Engineer: The target is a phage tail assembly protein from Eubacteriales.

Target sequence: MTTVYDFELPKGYVDSAGEIHRRGKMRLATAGDEISATKDPRVLGNPSYLTVVILSRVIVELEGMDVIAPTTVEQLFTADLAFLQDMYQRINDVEPPVMQVVCPSCGCVHEVPINFTREG

Starting minibinder: SRLERFIKRRNEIKFIINVYSKMIAKYGRVLQDVIENREKGDKEAEQLIKDLIDLLKLVKKLRAMAKQQLADLIAAFQ

A model of the two together, with the target as the first chain:
């Protein structure tokens, strides 16, 4: 079972030094992640802040970054945020994130993993 | 544009509503299973039931607030 998925952001996170960070890893969310996020004081005051808290918990790597904090998520470009929200929903679905492909020669159906990177 | 900003914000709110809705469904099923399968006097099961009820109340409140945020956004755009 895959518990960590690679991704590449469409735009990339721009840090305070101007460096752009595009590649990262997202792990599956646990019940603990979701429960902890709903109890965060910032979420209790603003339910929309859930996005920031839950993504900051499950993004385990953004290449070149030592720490990924809620403020990192707050500073993402809107296209990158939308990408990560979509990825979160897909990898945490009951069914694994695969797509079906049909071999043109034999008509066999194959399942391949959805690739969240440009190299797929 | 004003429309693009509206659609972006709407989709952001829809995302969190979806997460809250899935939590309500998931922990509602767990709660029902614990209630159906508990033995009388099982203090661990009774504590879990109480905690799940409290969690469900919290998440339903957060979802209601998020639904209000969506309604306010739609009203302001129109």
């Amino acid at each position: 079972m895959t518990t960590v998925y690679d991704f590449e952001l469409p735009k990339g996170y721009v840090d305070s030094a101007g460096e752009i960070h595009r590649r990262g890893k997202m792990r599956l969310a646990t019940a603990g992640d979701e429960i902890s996020a709903t109890k965060d004081p910032r979420v209790l005051g603003n339910p929309s802040y859930l996005t920031v808290v839950i993504l900051s918990r499950v993004i385990v790597e953004l290449e070149g970054m030592d720490v990924i904090a809620p403020t990192t998520v707050e500073q993402l470009f809107t296209a990158d945020l939308a990408f990560l929200q979509d990825m979160y929903q897909r990898i945490n679905d009951v069914e694994p994130p695969v797509m079906q492909v049909v071999c043109p020669s034999c008509g066999c159906v194959h399942e391949v993993p959805i690739n969240f990177t440009r190299e797929g | 544009s004003r429309l693009e900003r509206f659609i972006k914000r709407r989709n952001e709110i829809k995302f969190i509503i979806n997460v809250y809705s899935k939590m309500i469904a998931k922990y509602g099923r767990v709660l029902q299973d614990v209630i159906e399968n508990r033995e009388k006097g099982d203090k661990e099961a009774e504590q879990l039931i109480k905690d799940l009820i409290d969690l469900l109340k919290l998440v339903k409140k957060l979802r209601a607030m998020a639904k209000q945020q969506l309604a306010d956004l739609i009203a302001a755009f129109q």

All structures and binding outcomes here are computed rather than measured.

The first design changes the binder's phenylalanine 15 to tryptophan, leucine 55 to tyrosine and glutamine 69 to aspartate. How does binding shift?

Analyst: Phe15 lies against target Thr51, Gln85, Tyr88 and Gln89, and Leu55 against target Ile35. Gln69 touches target Pro47 and hydrogen-bonds to Asn46 and Ser48. Predicted binding shifts downward, so the starting design remains the incumbent. The new aromatics keep those contacts and add hydrogen bonds, but Asp69 only grazes the target. Its lost hydrogen bonds may be the cost, though no mutation is isolated.

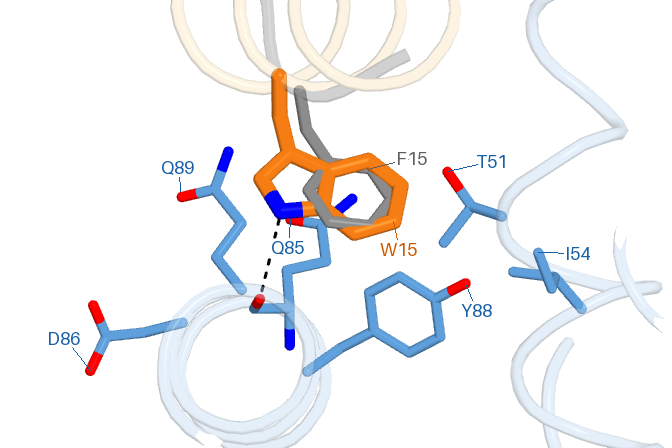
Phenylalanine 15 to tryptophan, with the old side chain gray, the new one orange, and target residues including Thr51, Gln85 and Tyr88 blue. Throughout, dashed lines are the polar contacts of just the one model drawn; only those that persist from model to model count as bonds in the text.

Engineer: How does glutamate 12 to methionine fare against the incumbent?

Analyst: Glu12 only brushes target Leu81 and Gln85. The design is predicted to fare better and becomes the incumbent. Met12 settles against target Thr78, Leu81 and Gln85. A flexible, nonpolar chain probably suits the leucine better than a charge does, even though binder Arg9 loses its hydrogen bond to target Ser48.

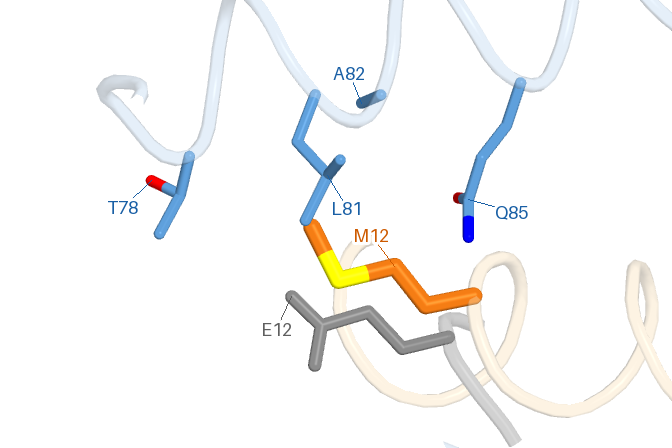
Glutamate 12 to methionine, beside target Thr78, Leu81 and Gln85.

Engineer: Does methionine 65 to glutamate hurt or help?

Analyst: Met65 rests on target Pro47. The mutation hurts predicted binding. Glu65 still reaches the proline, but binder Ala66 loses it, and binder Met12 loses target Gln85. A carboxylate may be a poorer cover for the nonpolar ring.

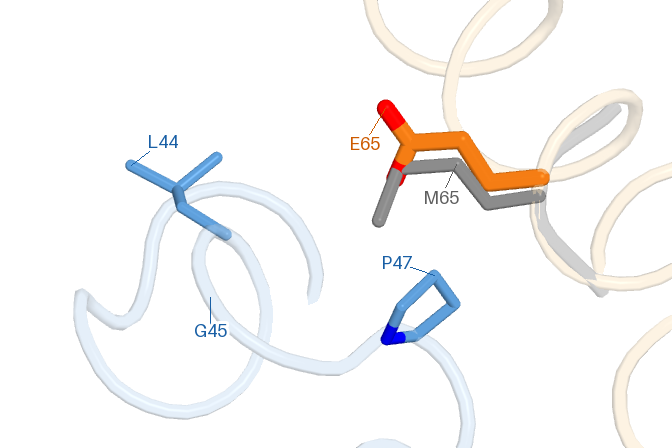
Methionine 65 to glutamate, near target Leu44, Gly45 and Pro47.

Engineer: Does binding shift with glutamine 32 to alanine?

Analyst: Gln32, in the binder's first helix, has no lasting contact with the target. Predicted binding stays about level, and the incumbent stands. Ala32 makes no steady contact either, which probably explains the indifference.

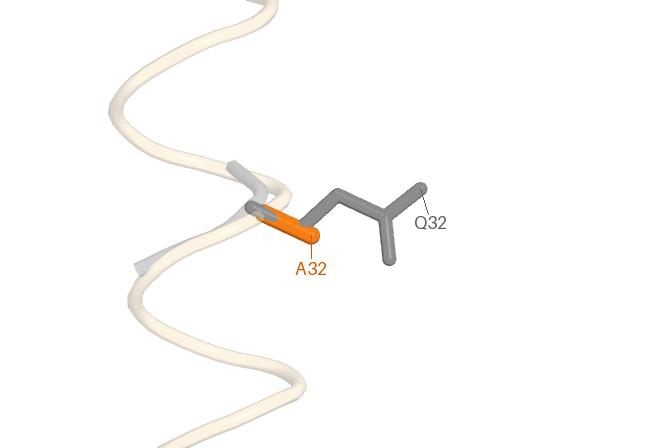
Glutamine 32 to alanine, with no target residue close enough to draw.

Engineer: How does methionine 65 to lysine fare?

Analyst: This again replaces the methionine on target Pro47, and it fares worse in the prediction. Lys65 keeps that contact while binder Ala66 loses it. Since either charge sets this incumbent back, the sign of the charge seems not to be the issue.

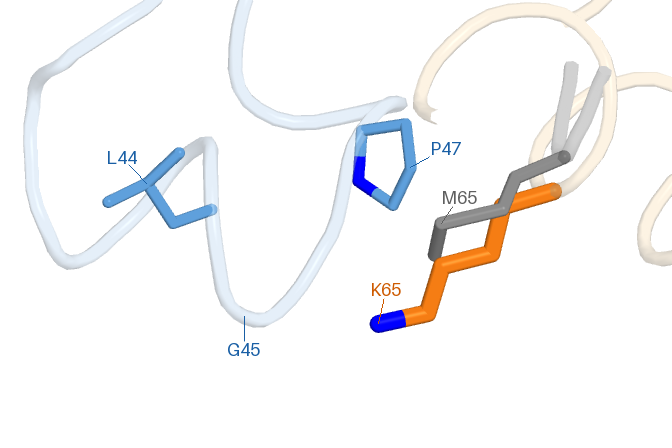
Methionine 65 to lysine, near target Leu44, Gly45 and Pro47.

Engineer: Take methionine 12 to threonine, isoleucine 16 to methionine and methionine 65 to asparagine together. Do they hurt or help?

Analyst: Met12 covers target Thr78, Leu81 and Gln85, Ile16 meets target Pro47, Ser48 and Leu50, and Met65 shares that proline. The combination is predicted to hurt. Thr12 instead touches target Ser48 and Thr51 and hydrogen-bonds to Gln85, Met16 keeps the isoleucine's partners, and Asn65 loses steady contact. Binder Tyr20 also loses its packing and backbone hydrogen bond with target Pro47. Uncovering the proline may contribute.

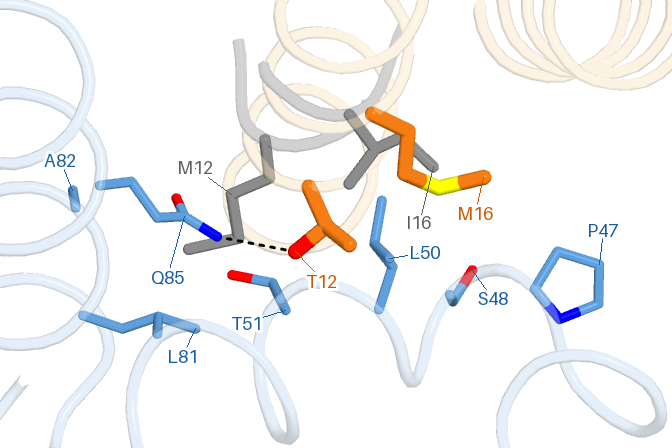
Methionine 12 to threonine and isoleucine 16 to methionine, with target Pro47, Ser48, Thr51 and Gln85.

Engineer: Which way, if any, does binding move with lysine 57 to glutamate, arginine 63 to lysine and methionine 65 to glutamate?

Analyst: Of these second-helix residues, only Met65 steadily touches the target, at Pro47. Modelled binding moves downward. Glu65 stays on the proline, while Glu57 and Lys63 find no target partner. Glu65 is the likely cause, since it lowers predicted binding on its own.

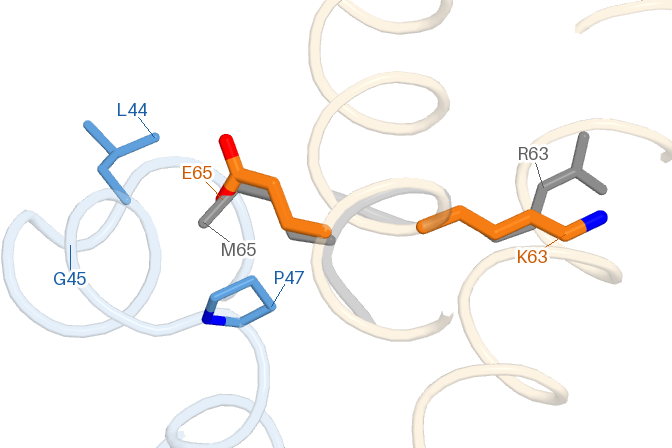
Methionine 65 to glutamate and arginine 63 to lysine, with target Leu44, Gly45 and Pro47.

Engineer: How does a design with methionine 23 to isoleucine, leucine 62 to valine and alanine 66 to glycine compare?

Analyst: Met23 lies against target Glu34 and Thr38, Leu62 against target Thr38, Val43 and Pro47, and Ala66 against that proline. It is predicted to fare far worse, with no reliable placement from which to read contacts. Beta-branched residues and glycine tend to suit helices less well, and these have shorter reach, so both fold and packing may suffer.

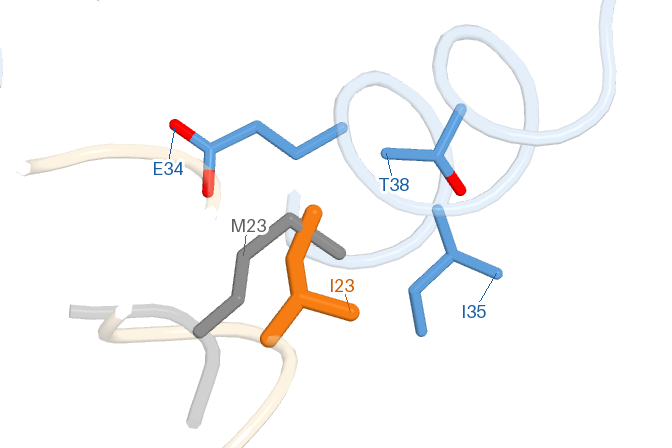
Methionine 23 to isoleucine, beside target Glu34, Ile35 and Thr38.

Engineer: Say whether isoleucine 16 to leucine hurts or helps.

Analyst: Ile16 sits against target Pro47, Ser48 and Leu50. The swap is expected to hurt. Leu16 keeps those neighbours, but binder Leu58, Ala66 and Gln69 lose their links to target Thr38, Pro47 and Asn46, respectively. The same bulk, branched differently, may disturb how the second helix sits.

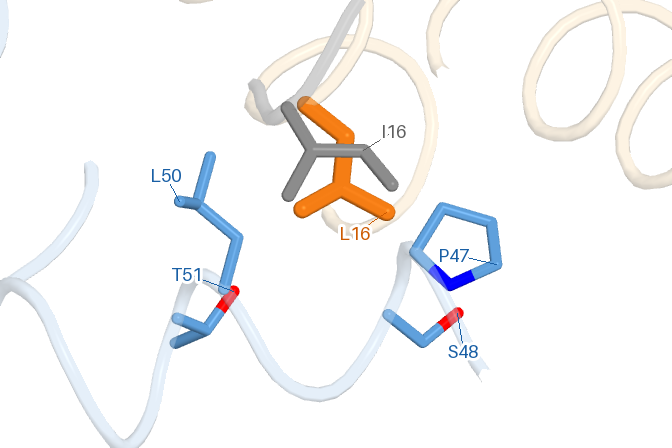
Isoleucine 16 to leucine, among target Pro47, Ser48, Leu50 and Thr51.

Engineer: How does binding shift with methionine 12 to arginine, isoleucine 16 to tryptophan and leucine 55 to arginine?

Analyst: The old side chains cover the target around Leu81, Leu50 and Ile35, respectively. Predicted binding drops sharply, and no dependable pose emerges. Charges on nonpolar patches and a large ring at position 16 are plausible causes that cannot be separated here.

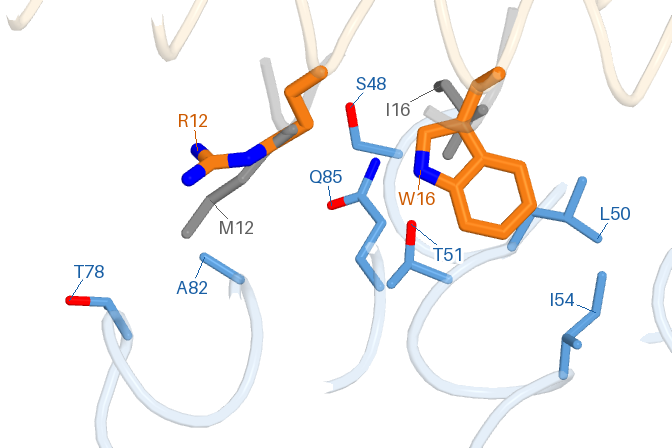
Isoleucine 16 to tryptophan and methionine 12 to arginine, with target Ser48, Leu50, Thr78 and Gln85.

Engineer: How do leucine 58 to valine, leucine 62 to alanine and alanine 66 to phenylalanine fare together?

Analyst: Leu58 touches target Thr38 and Leu44, Leu62 spans target Thr38, Val43 and Pro47, and Ala66 meets the proline. They fare far worse in the prediction, and the binder shifts position. Val58 retains only target Thr38, Ala62 only target Pro47, and Phe66 merely skims target Ser48. Binder Met12 leaves its patch too. Added bulk at 66 apparently cannot replace the leucines' reach.

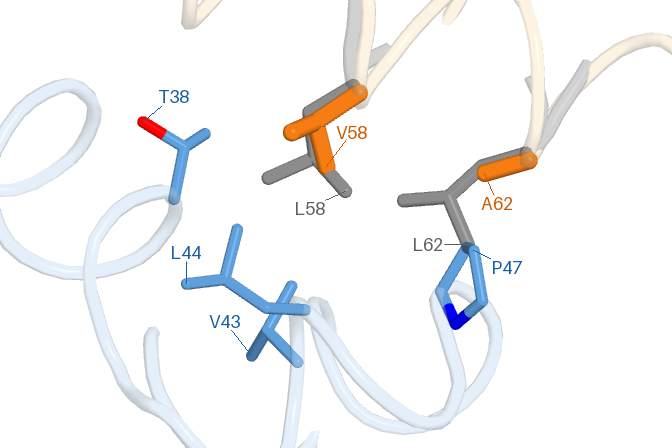
Leucine 58 to valine and leucine 62 to alanine, with the old binder overlaid on the new pose beside target Thr38, Val43, Leu44 and Pro47.

Engineer: Do isoleucine 16 to tryptophan, valine 19 to alanine and lysine 26 to methionine help or hurt?

Analyst: Ile16 and Val19 share target Leu50, and Lys26 forms a salt bridge with target Glu34. They hurt predicted binding badly, leaving the pose uncertain. Both designs containing Trp16 end this way, which suggests crowding, but trimming Val19 and removing the lysine's charge could also matter.

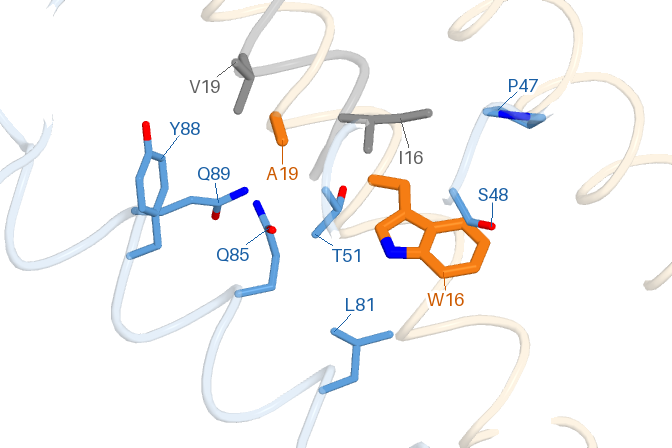
Isoleucine 16 to tryptophan and valine 19 to alanine, with target Pro47, Ser48, Thr51 and Tyr88.

Engineer: What happens to binding with asparagine 11 to phenylalanine, lysine 57 to glutamate and methionine 65 to glutamate?

Analyst: Asn11 hardly reaches target Gln85, Lys57 has no steady target partner, and Met65 rests on target Pro47. Computed binding shifts downward. Phe11 gains packing against target Ala82 and Gln85, Glu57 stays out of contact, and Glu65 remains on the proline. Whatever the ring offers, it seems not to offset Glu65.

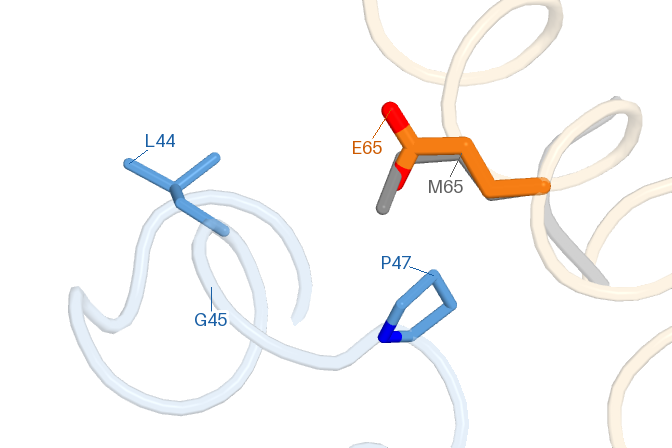
Methionine 65 to glutamate, beside target Leu44, Gly45 and Pro47.

Engineer: How does the design with lysine 40 to glutamate, lysine 67 to tyrosine and alanine 71 to lysine fare?

Analyst: Lys40 is in the binder's loop and the others are in its second helix, all without steady target contact. It is predicted to fare better, so all three mutations join Met12 in the incumbent. The new residues also stay off the target, and the contacts do not explain the gain.

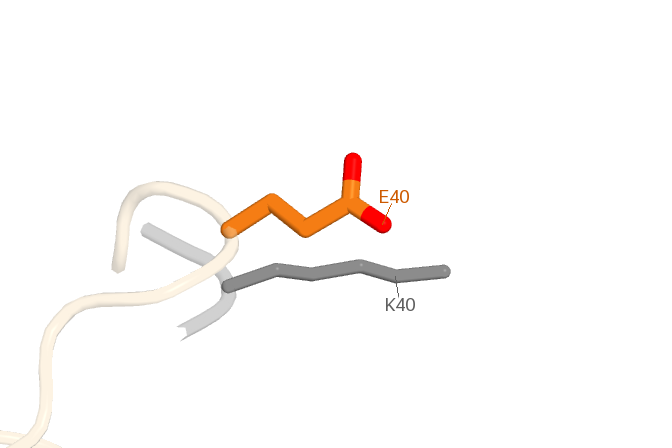
Lysine 40 to glutamate, with no target residue near enough to show.

Engineer: Does isoleucine 16 to alanine hurt or help?

Analyst: Ile16 contacts target Pro47, Ser48 and Leu50. The mutation helps predicted binding and is carried forward. Ala16 keeps target Ser48 and Leu50. Binder Glu4 now meets target Thr78, and binder Lys8 hydrogen-bonds to the backbone of target Glu74 and Leu76, although the second helix gives up some contact with target Leu44 and Pro47. A small side chain may let the first helix settle closer, consistent with the setbacks in designs carrying leucine, methionine or tryptophan here.

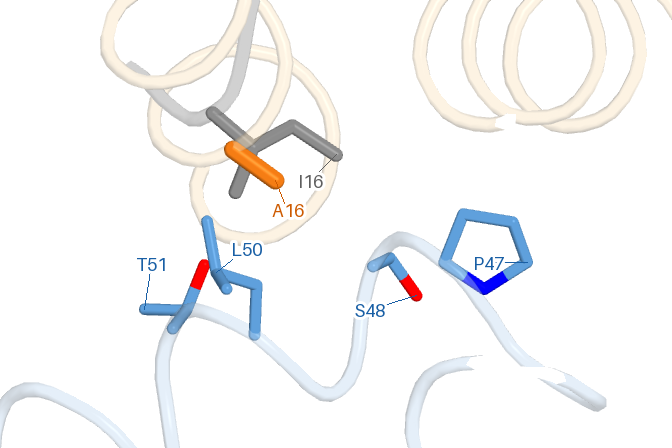
Isoleucine 16 to alanine, among target Pro47, Ser48, Leu50 and Thr51.

Engineer: How does binding shift, if at all, with leucine 55 to aspartate?

Analyst: Leu55 leans on target Ile35. Predicted binding hardly shifts, so the incumbent keeps leucine. Asp55 forms a salt bridge with target Lys39 instead, perhaps an even trade for the lost nonpolar contact.

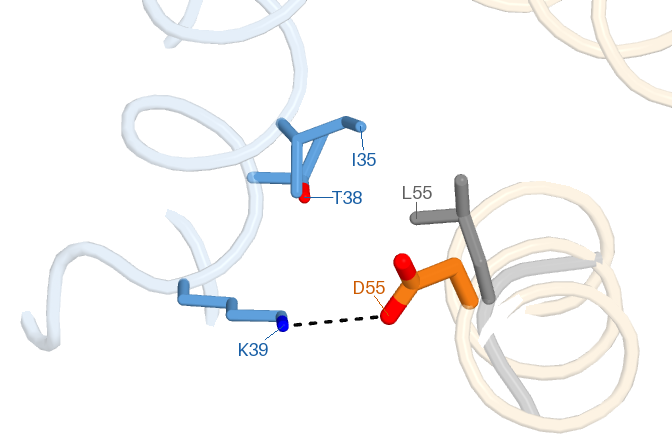
Leucine 55 to aspartate, beside target Ile35, Thr38 and Lys39.

Engineer: How does methionine 65 to lysine fare on this incumbent?

Analyst: Met65 still lies on target Pro47. The design is predicted to fare about equally, and methionine stays. Lys65 also touches the proline. Earlier, this mutation cost binder Ala66 its contact there, but this incumbent already lacks it. The altered seating with Ala16 may make position 65 less sensitive.

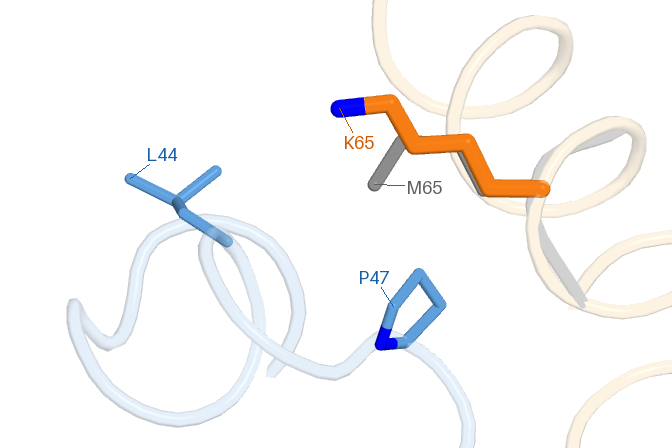
Methionine 65 to lysine, near target Leu44 and Pro47.

Engineer: Which design is best overall?

Analyst: It carries glutamate 12 to methionine, isoleucine 16 to alanine, lysine 40 to glutamate, lysine 67 to tyrosine and alanine 71 to lysine. It is predicted to bind far better than the start, with a confidently modelled interface.

Final sequence: SRLERFIKRRNMIKFAINVYSKMIAKYGRVLQDVIENREEGDKEAEQLIKDLIDLLKLVKKLRAMAYQQLKDLIAAFQ

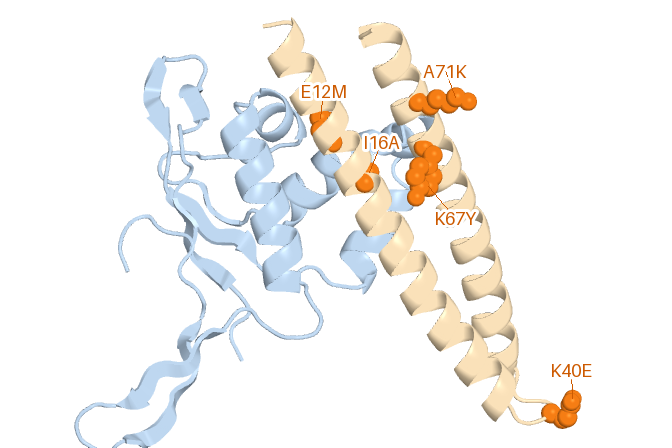
The whole final complex, with the target pale blue, the binder pale orange and the side chains that differ from the start as orange spheres.

Engineer: What does this target want from a binder?

Analyst: On the first helix, the predictions favor a flexible nonpolar residue at 12, against target Leu81 and Thr51, and a small one at 16, against target Ser48 and Leu50. Single mutations support both. The best design also keeps aromatic Phe15 by target Tyr88, Val19 on target Leu50, Tyr20 bonded to the backbone of target Pro47, Met23 on target Thr38, and Lys26 paired with target Glu34, though none is tested alone.

On the second helix, they favor leucines at 58 and 62 around target Thr38, and a hydrogen-bonding glutamine at 69 for target Asn46 and Ser48, judging from combined mutations. Position 55 accepts leucine or aspartate. Methionine is the safest choice at 65, where lysine is tolerated only in the later design. The predictions argue against glutamate at 65, bulk at 16, and combinations that shorten the nonpolar side chains around target Thr38.